Mutating an antibody Fv against the MGS-like domain of carbamoyl phosphate synthase

The target is the MGS-like domain of the Saccharolobus islandicus carbamoyl phosphate synthase large chain.

Target sequence: NRIPNKNGIALVYGDKNLDYLKDTAVNLVKFGLTVYSISELPLQGIETIDKTKAEELVRAKKVEIVVTDGYLKKFDYNIRRTAVDYNIPVILNGRLGYEVSKAFLDYDSLTFFEISEYGGGI

Starting Fv, with VH and VL each numbered sequentially: VH: QVQLQESGPGLVKPSQTLSLTCSFSGFSLSTSDIAVGWIRQPSGKGLEWLAHISSDGSTDYNPSLKSRLTISKDTSKNQVSLKITSVTAADTAVYFCARLLERFKILDSWGQGTLVTVSS VL: DIQMTQSTSSLSASVGDRVTITCRASQSVGYDLNWYQQKPGKAVKLLIYWRSRLQSGVPSRFSGSGSGTDYTLTISSLQQEDFATYFCQQENSYPSTFGQGTKLEIK

A model of the two together, with the target as the first chain:
Amino acid sequence: NRIPNKNGIALVYGDKNLDYLKDTAVNLVKFGLTVYSISELPLQGIETIDKTKAEELVRAKKVEIVVTDGYLKKFDYNIRRTAVDYNIPVILNGRLGYEVSKAFLDYDSLTFFEISEYGGGI
Amino acid sequence: QVQLQESGPGLVKPSQTLSLTCSFSGFSLSTSDIAVGWIRQPSGKGLEWLAHISSDGSTDYNPSLKSRLTISKDTSKNQVSLKITSVTAADTAVYFCARLLERFKILDSWGQGTLVTVSS
Amino acid sequence: DIQMTQSTSSLSASVGDRVTITCRASQSVGYDLNWYQQKPGKAVKLLIYWRSRLQSGVPSRFSGSGSGTDYTLTISSLQQEDFATYFCQQENSYPSTFGQGTKLEIK
Repeated sequence: NRIPNKNGIALVYGDKNLDYLKDTAVNLVKFGLTVYSISELPLQGIETIDKTKAEELVRAKKVEIVVTDGYLKKFDYNIRRTAVDYNIPVILNGRLGYEVSKAFLDYDSLTFFEISEYGGGI
Repeated sequence: QVQLQESGPGLVKPSQTLSLTCSFSGFSLSTSDIAVGWIRQPSGKGLEWLAHISSDGSTDYNPSLKSRLTISKDTSKNQVSLKITSVTAADTAVYFCARLLERFKILDSWGQGTLVTVSS
Repeated sequence: DIQMTQSTSSLSASVGDRVTITCRASQSVGYDLNWYQQKPGKAVKLLIYWRSRLQSGVPSRFSGSGSGTDYTLTISSLQQEDFATYFCQQENSYPSTFGQGTKLEIK
């Protein structure tokens, strides 16, 4: 399922492509997710939480998507590993994160939800 | 904690230049993706956006008024200023400044407004 | 420019009433539709942003909705402190524009 549940959490963080990461964060908030970062993202309105708290949220299956760029290899390994193990989408490119977040907003504005193959229609 | 306060001359004669200052606290224009803008309201009428200036110094103006407007900032003093040249009675209004969260596209904090009257 | 129209300039209501204020855009503004509350002599207050998101500190009796070019602000049970003027605003396209306002008065 590529469409996150509203009221879920997104993690958006990194040190590359900051403009794309910021726009991704805004779009995911617009979509209805609570957005946290684990590195300072200089954007008013986005809370930074410590890595341990973020890991706890992923382990509790409260995180719907992870978007990062800059690849903080050792620092965020447990987040990325646990997310993959739980089939939580992990996007490692800020531009891709932005395009995916735009797609979520476009889907939301069409007033219907498309479930794959046999999930029914509108 | 975010506060903005407008100051202005109160009364301005036609054809003169109106100068307004917004003083703010609880945030800084050194923070990226923040702007301060000006909105006005003639008596008994709606709100009209005038201009905003971003933390990076870029400016945007309402095209209908652009030739008469100049917005500027002093980041170290937490101030933003607006000048309107060649004023007429149509410029009589309450003038507000407000913080724009640029990426969110919202005016999340406003001042109380200051009345400026253009009269002979 | 995108024109924002609030066709009702004044609306009378009593405490406890459900009130709906409408705003029509000359073209769709997507998520970039905000609502503000204005009381004389006070700072304008952001109530609703992105069509339907409630600003922090705003009571839950306020809600926003909209589709296409038609947007609404609803107060589910009007309180004494809600008598004010309400403005919609679009930020979708430059220049940003506001509706003319709807003044909510005591019946």

All structures and binding outcomes here are computational predictions, not assay measurements.

1. VH arginine 103 to lysine alters a CDR-H3 residue that forms salt bridges with target Asp19 and Asp23 and lies against Lys22 and Leu43. Is predicted binding increased, decreased or unchanged? Result: Greatly decreased, so the starting design remains the parent. No reliable pose emerges. Lysine keeps the charge, so arginine's reach and branched hydrogen-bonding tip probably matter.

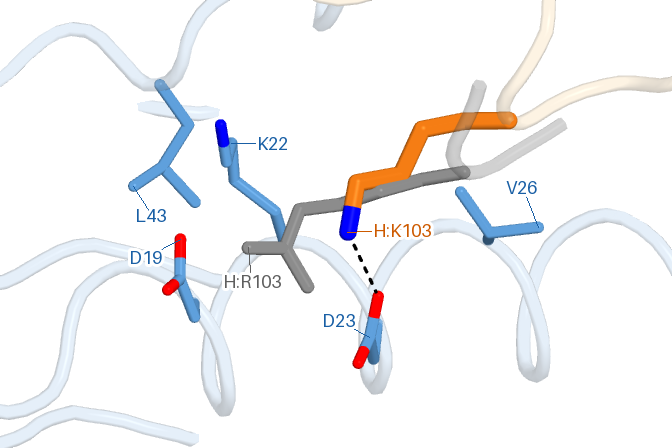
VH arginine 103 (old, gray) to lysine (new, orange), with target Asp19, Lys22 and Asp23 in blue. In every panel, a dashed line is a polar contact in that particular model; the text counts only contacts that most of the models share.

2. This candidate combines VH aspartate 56 to serine and aspartate 60 to tyrosine with VL glycine 30 to serine and serine 52 to lysine, all at positions without lasting target contacts. Might it be expected to bind more poorly? Result: No; binding should be similar, and the parent stays. VL Lys52 approaches the like-charged target Lys6, while the other three remain uninvolved.

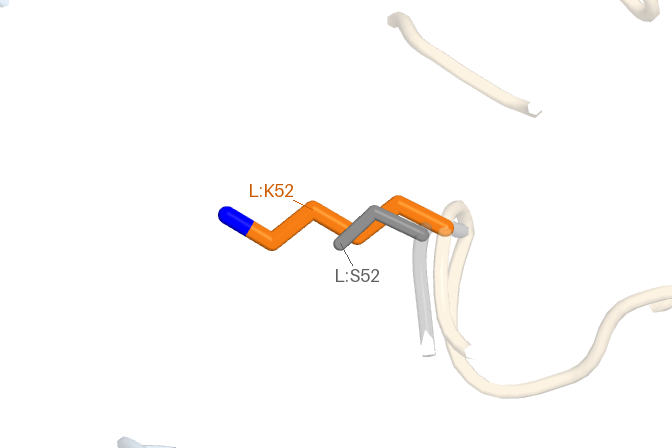
VL serine 52 to lysine, with no target residue near enough to draw.

3. VH phenylalanine 104 to aspartate removes a ring resting on target Val26 and Leu43. How does this candidate stack up against the parent on predicted binding? Result: Far behind it. The complex cannot be modelled reliably, probably because a short, charged side chain suits this hydrophobic patch poorly.

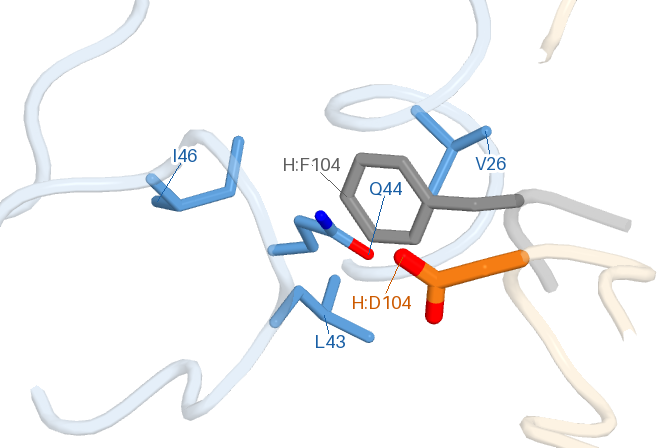
VH phenylalanine 104 to aspartate, with target Val26 and Leu43.

4. VH phenylalanine 104 to tyrosine adds a hydroxyl to that same ring. Is predicted binding preserved, improved or reduced? Result: Improved, making this the parent. Tyrosine retains the contacts with target Val26 and Leu43, touches Gln44 and hydrogen-bonds to its backbone, which likely anchors the ring.

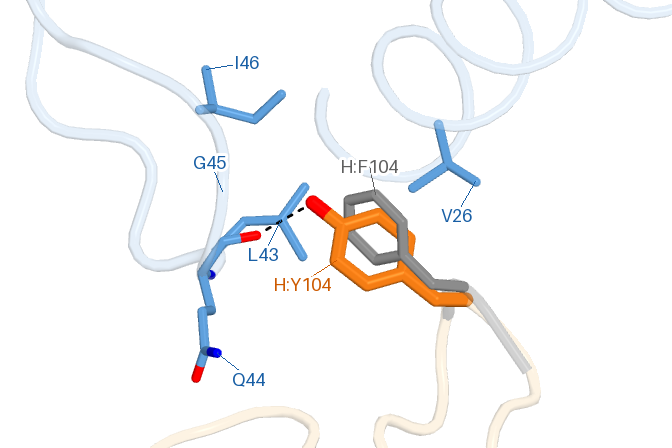
VH phenylalanine 104 to tyrosine, with target Val26, Leu43 and Gln44.

5. VL serine 52 to arginine lengthens a CDR-L2 residue with no regular target partner. Is this candidate predicted to bind worse than the parent? Result: No, about the same, and it is not kept. In a shifted pose, arginine forms salt bridges with target Asp108, Glu114 and Glu117. Repulsion from target Lys6 may offset them.

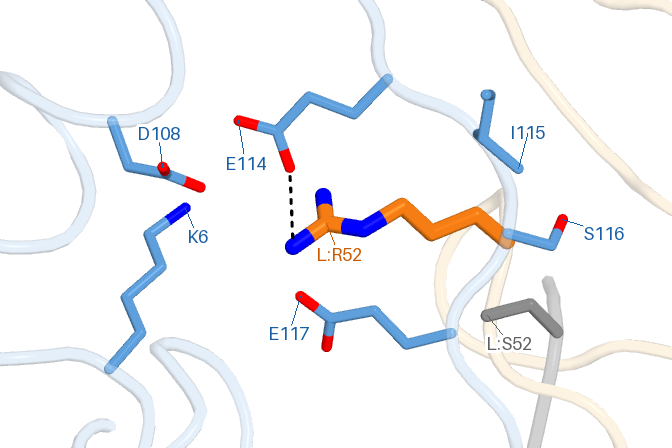
VL serine 52 to arginine, with target Lys6, Asp108, Glu114 and Glu117.

6. VL receives tyrosine 31 to valine, framework tyrosine 49 to valine, serine 52 to arginine and serine 96 to tryptophan. Of the old residues, only Tyr31 engages the target, touching Lys30 and Leu105 and hydrogen-bonding to Asp108. Does predicted binding increase, decrease or stay unchanged? Result: It increases, and all four mutations carry forward. The pose moves, with VL Val31 only grazing the target and VL Arg52 meeting target Phe113. Salt bridges join VL Arg51 to target Asp108 and VL Glu91 to target Lys30. This rearrangement may explain the gain, but the candidate isolates no single mutation.

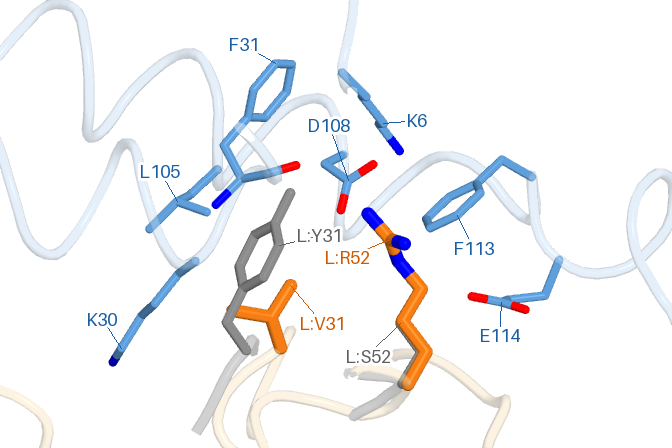
VL serine 52 to arginine and tyrosine 31 to valine, with target Lys30, Asp108 and Phe113 and the old binder overlaid on the new pose.

7. VH aspartate 60 to serine removes a CDR-H2 charge that has no stable target contact. Might poorer binding be expected? Result: No; it should be similar, and the parent stays. Serine finds no partner either, which probably explains the tolerance.

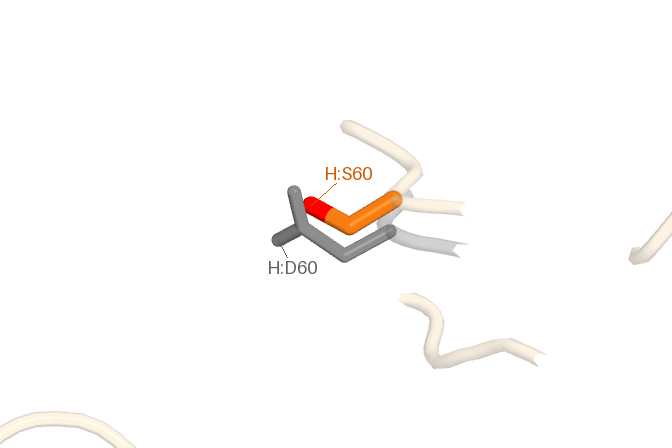
VH aspartate 60 to serine, with no target residue close enough to show.

8. VH aspartate 60 to serine and lysine 105 to arginine accompany VL valine 31 to tyrosine and asparagine 92 to aspartate. Only VL Val31 brushes the target beforehand. How does predicted binding stack up against the parent's? Result: Behind it. VL Tyr31 hydrogen-bonds to target Lys6 and Asp108, but the pose changes, VL Arg51 trades target Asp108 for Glu114, and VL Glu91 loses its salt bridge. The repositioning may be costly, though no one mutation can be blamed.

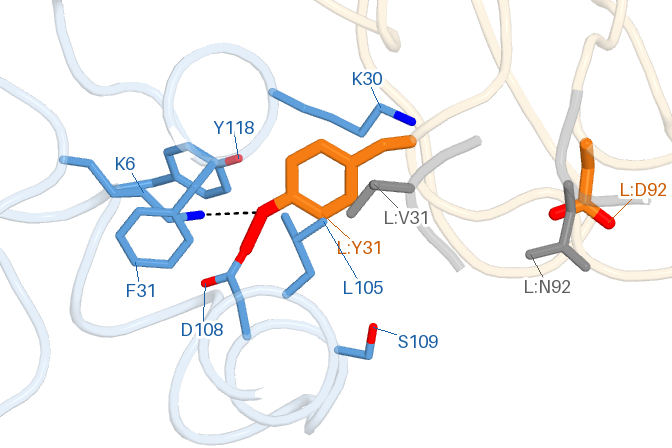
VL valine 31 to tyrosine and asparagine 92 to aspartate, with target Lys6, Lys30 and Asp108.

9. VH tyrosine 104 to phenylalanine joins VL valine 49 to tyrosine, arginine 52 to serine and glutamate 91 to methionine. In the parent, VH Tyr104 bonds to target Gln44, VL Arg52 touches target Phe113, and VL Glu91 pairs with target Lys30. Is predicted binding preserved, improved or reduced? Result: Sharply reduced. Losing several contacts together may be responsible, but there is no dependable pose to inspect.

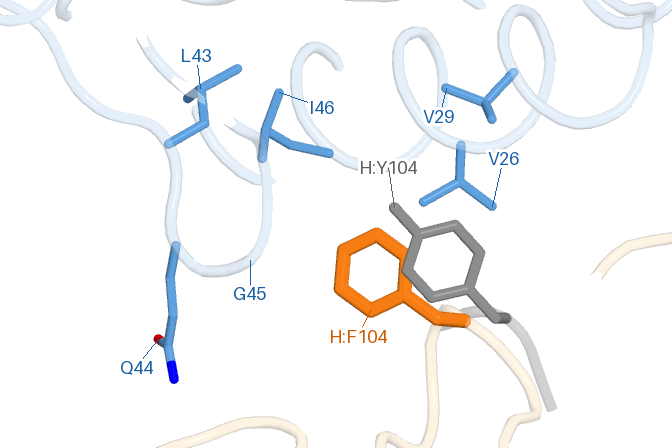
VH tyrosine 104 to phenylalanine, with target Val26, Leu43 and Gln44.

10. VL arginine 53 to threonine shortens a residue that hydrogen-bonds to the backbone of target Val29. Is this candidate predicted to bind worse than the parent? Result: Yes, worse. That bond disappears and the binder shifts, presumably because threonine cannot span the gap.

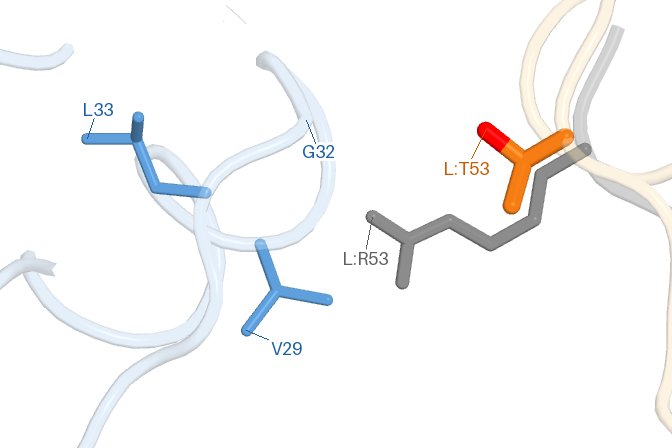
VL arginine 53 to threonine, with target Val29 and Gly32.

11. VH valine 36 to leucine, arginine 103 to aspartate and tyrosine 104 to phenylalanine come with VL arginine 53 to lysine. The first position lacks a target partner, while the others hold target Asp19 and Asp23, the Val26 patch, and Val29, respectively. Is predicted binding increased, decreased or unchanged? Result: Greatly decreased. VH Asp103 loses both target aspartates and pairs with target Lys22 in place of VH Asp33, while VL Lys53 loses contact. The charge reversal is a plausible cause, but is not isolated.

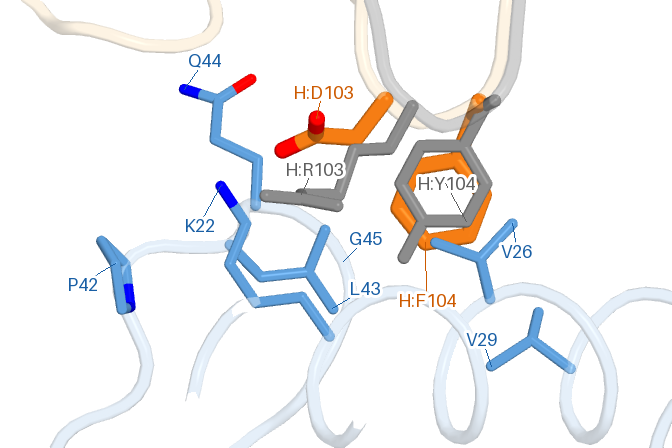
VH tyrosine 104 to phenylalanine and arginine 103 to aspartate, with target Lys22, Val26 and Leu43.

12. VL arginine 52 to serine reverts the residue lying against target Phe113, near Lys6. Might this candidate be expected to bind more poorly? Result: Yes, poorer binding is expected. Serine makes no lasting contact, the pose moves, and VL Arg53 releases target Val29. Arginine apparently helps seat this loop in the current parent.

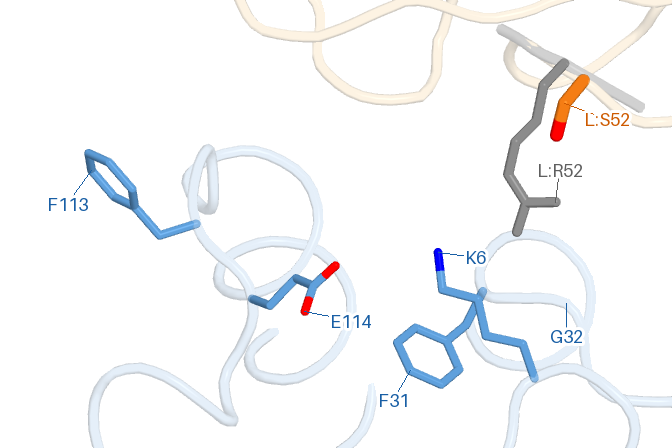
VL arginine 52 to serine, with target Lys6 and Phe113.

13. VL arginine 52 to asparagine replaces the same neighbor of target Phe113 with a neutral amide. How does it stack up against the parent on predicted binding? Result: Roughly level, and arginine stays. Asparagine hydrogen-bonds to the backbone of target Glu114 and engages Ser116, which may compensate for the lost contact.

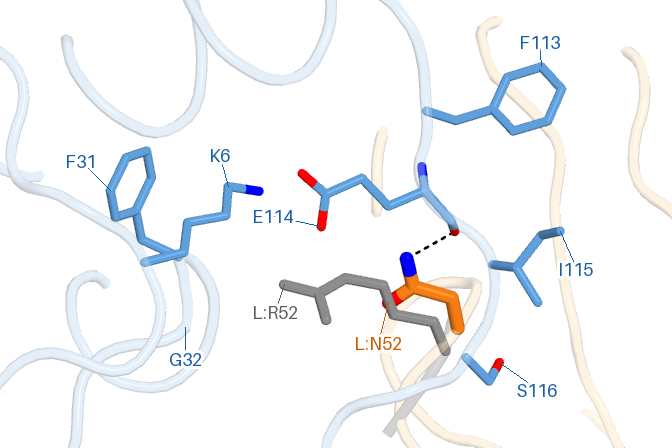
VL arginine 52 to asparagine, with target Phe113, Glu114 and Ser116.

14. VH arginine 103 to histidine changes the partner of target Asp19 and Asp23. Is predicted binding preserved, improved or reduced? Result: Greatly reduced. Histidine still touches target Lys22 and Leu43 in an altered pose, but both salt bridges vanish. It is probably too short and too rarely charged to sustain them.

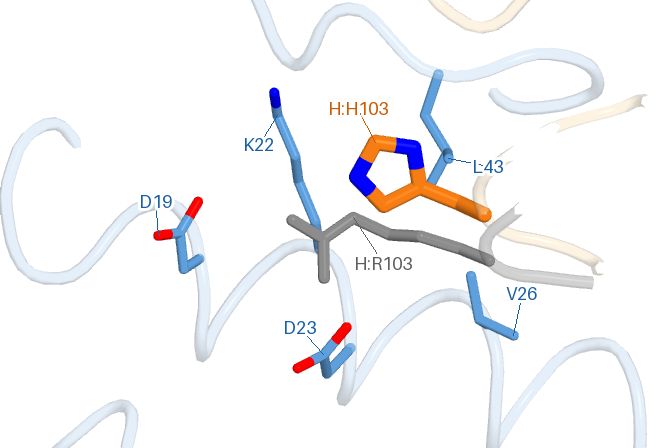
VH arginine 103 to histidine, with target Asp19, Lys22 and Asp23.

15. VH tyrosine 104 to leucine replaces the ring that covers target Val26, Val29 and Leu43 and bonds to Gln44. Is this candidate predicted to bind worse than the parent? Result: Yes, far worse. The binder shifts, and leucine reaches only target Val26. Hydrophobicity alone seems insufficient without a broad aromatic face.

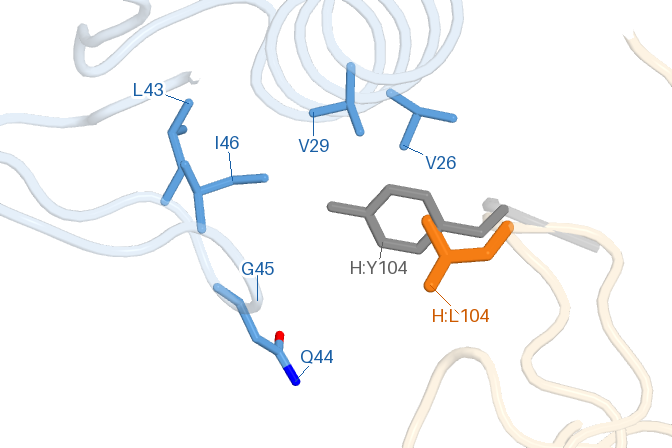
VH tyrosine 104 to leucine, with target Val26, Val29 and Leu43.

16. VL glycine 30 to glutamine adds a side chain where CDR-L1 skims target Ser109. Is predicted binding increased, decreased or unchanged? Result: Essentially unchanged, so glycine stays. Glutamine rests on target Ser109 and hydrogen-bonds to Asp106, perhaps gaining little over bonding with water.

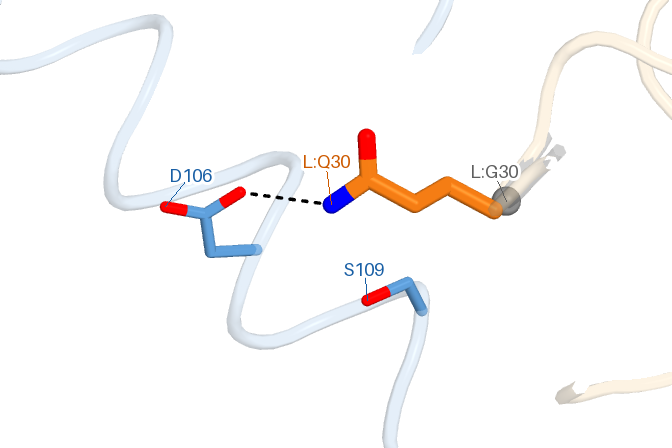
VL glycine 30 to glutamine, with target Asp106 and Ser109.

17. VL glutamate 91 to methionine changes a CDR-L3 residue that forms a salt bridge with target Lys30. Might poorer binding be expected? Result: No; this candidate is predicted to bind better and becomes the parent. Methionine has no persistent target contact, while VL Arg51 gains a hydrogen bond to target Ser109. The contacts do not clearly explain the improvement.

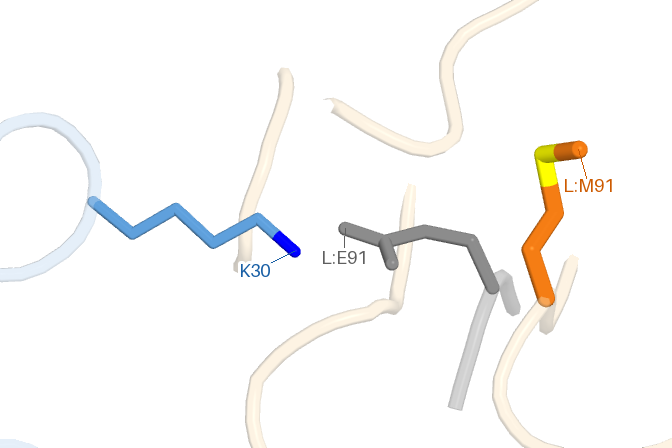
VL glutamate 91 to methionine, with target Lys30.

18. VL arginine 52 to asparagine now replaces a residue that pairs with target Asp108 and leans on Phe112. How does predicted binding stack up against the new parent's? Result: Behind it. The pose shifts, and asparagine finds none of the partners it has in candidate 13. Its suitability apparently depends on the surrounding design.

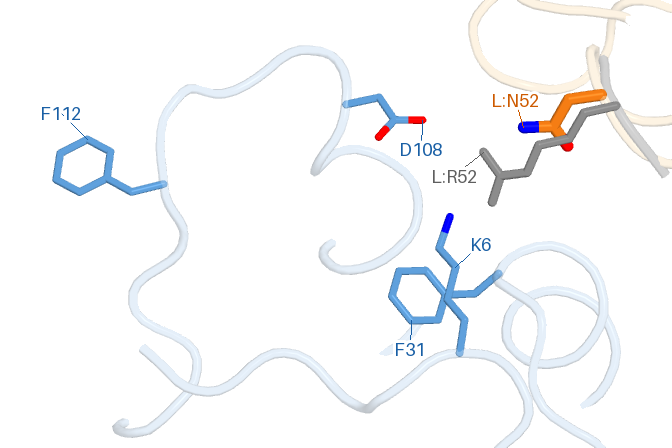
VL arginine 52 to asparagine, with target Lys6, Asp108 and Phe112.

Candidate 17 is the best overall, with a confidently modelled interface and far better predicted binding than the start. It carries VH phenylalanine 104 to tyrosine, plus VL tyrosine 31 to valine, tyrosine 49 to valine, serine 52 to arginine, glutamate 91 to methionine and serine 96 to tryptophan.

Final sequence: VH: QVQLQESGPGLVKPSQTLSLTCSFSGFSLSTSDIAVGWIRQPSGKGLEWLAHISSDGSTDYNPSLKSRLTISKDTSKNQVSLKITSVTAADTAVYFCARLLERYKILDSWGQGTLVTVSS VL: DIQMTQSTSSLSASVGDRVTITCRASQSVGVDLNWYQQKPGKAVKLLIVWRRRLQSGVPSRFSGSGSGTDYTLTISSLQQEDFATYFCQQMNSYPWTFGQGTKLEIK

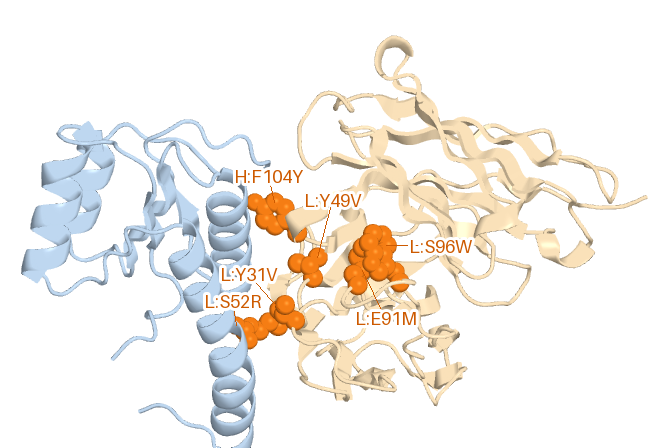
The final complex, with the target pale blue, the binder pale orange and mutated side chains as orange spheres.

The predictions favor two CDR-H3 anchors: arginine at VH 103, reaching target Asp19 and Asp23, and an aromatic ring at VH 104, covering target Val26, Val29 and Leu43. Tyrosine is the preferred ring, probably because it also bonds to the target's Gln44 backbone.

In CDR-L2, they favor long, positive side chains, with VL Arg51 and Arg52 at target Asp108 and VL Arg53 at the backbone of target Val29. Supporting contacts, untested by mutation, pair VH Asp33 with target Lys22, and VL Asp32 and Trp50 with target Lys30.

The predictions argue against replacing VH Arg103, even with lysine, removing the ring at VH 104, or shortening VL Arg52 or Arg53 in the final design. They also caution against judging by salt bridges alone, since adding them can leave predicted binding level and a mutation that removes one can improve it.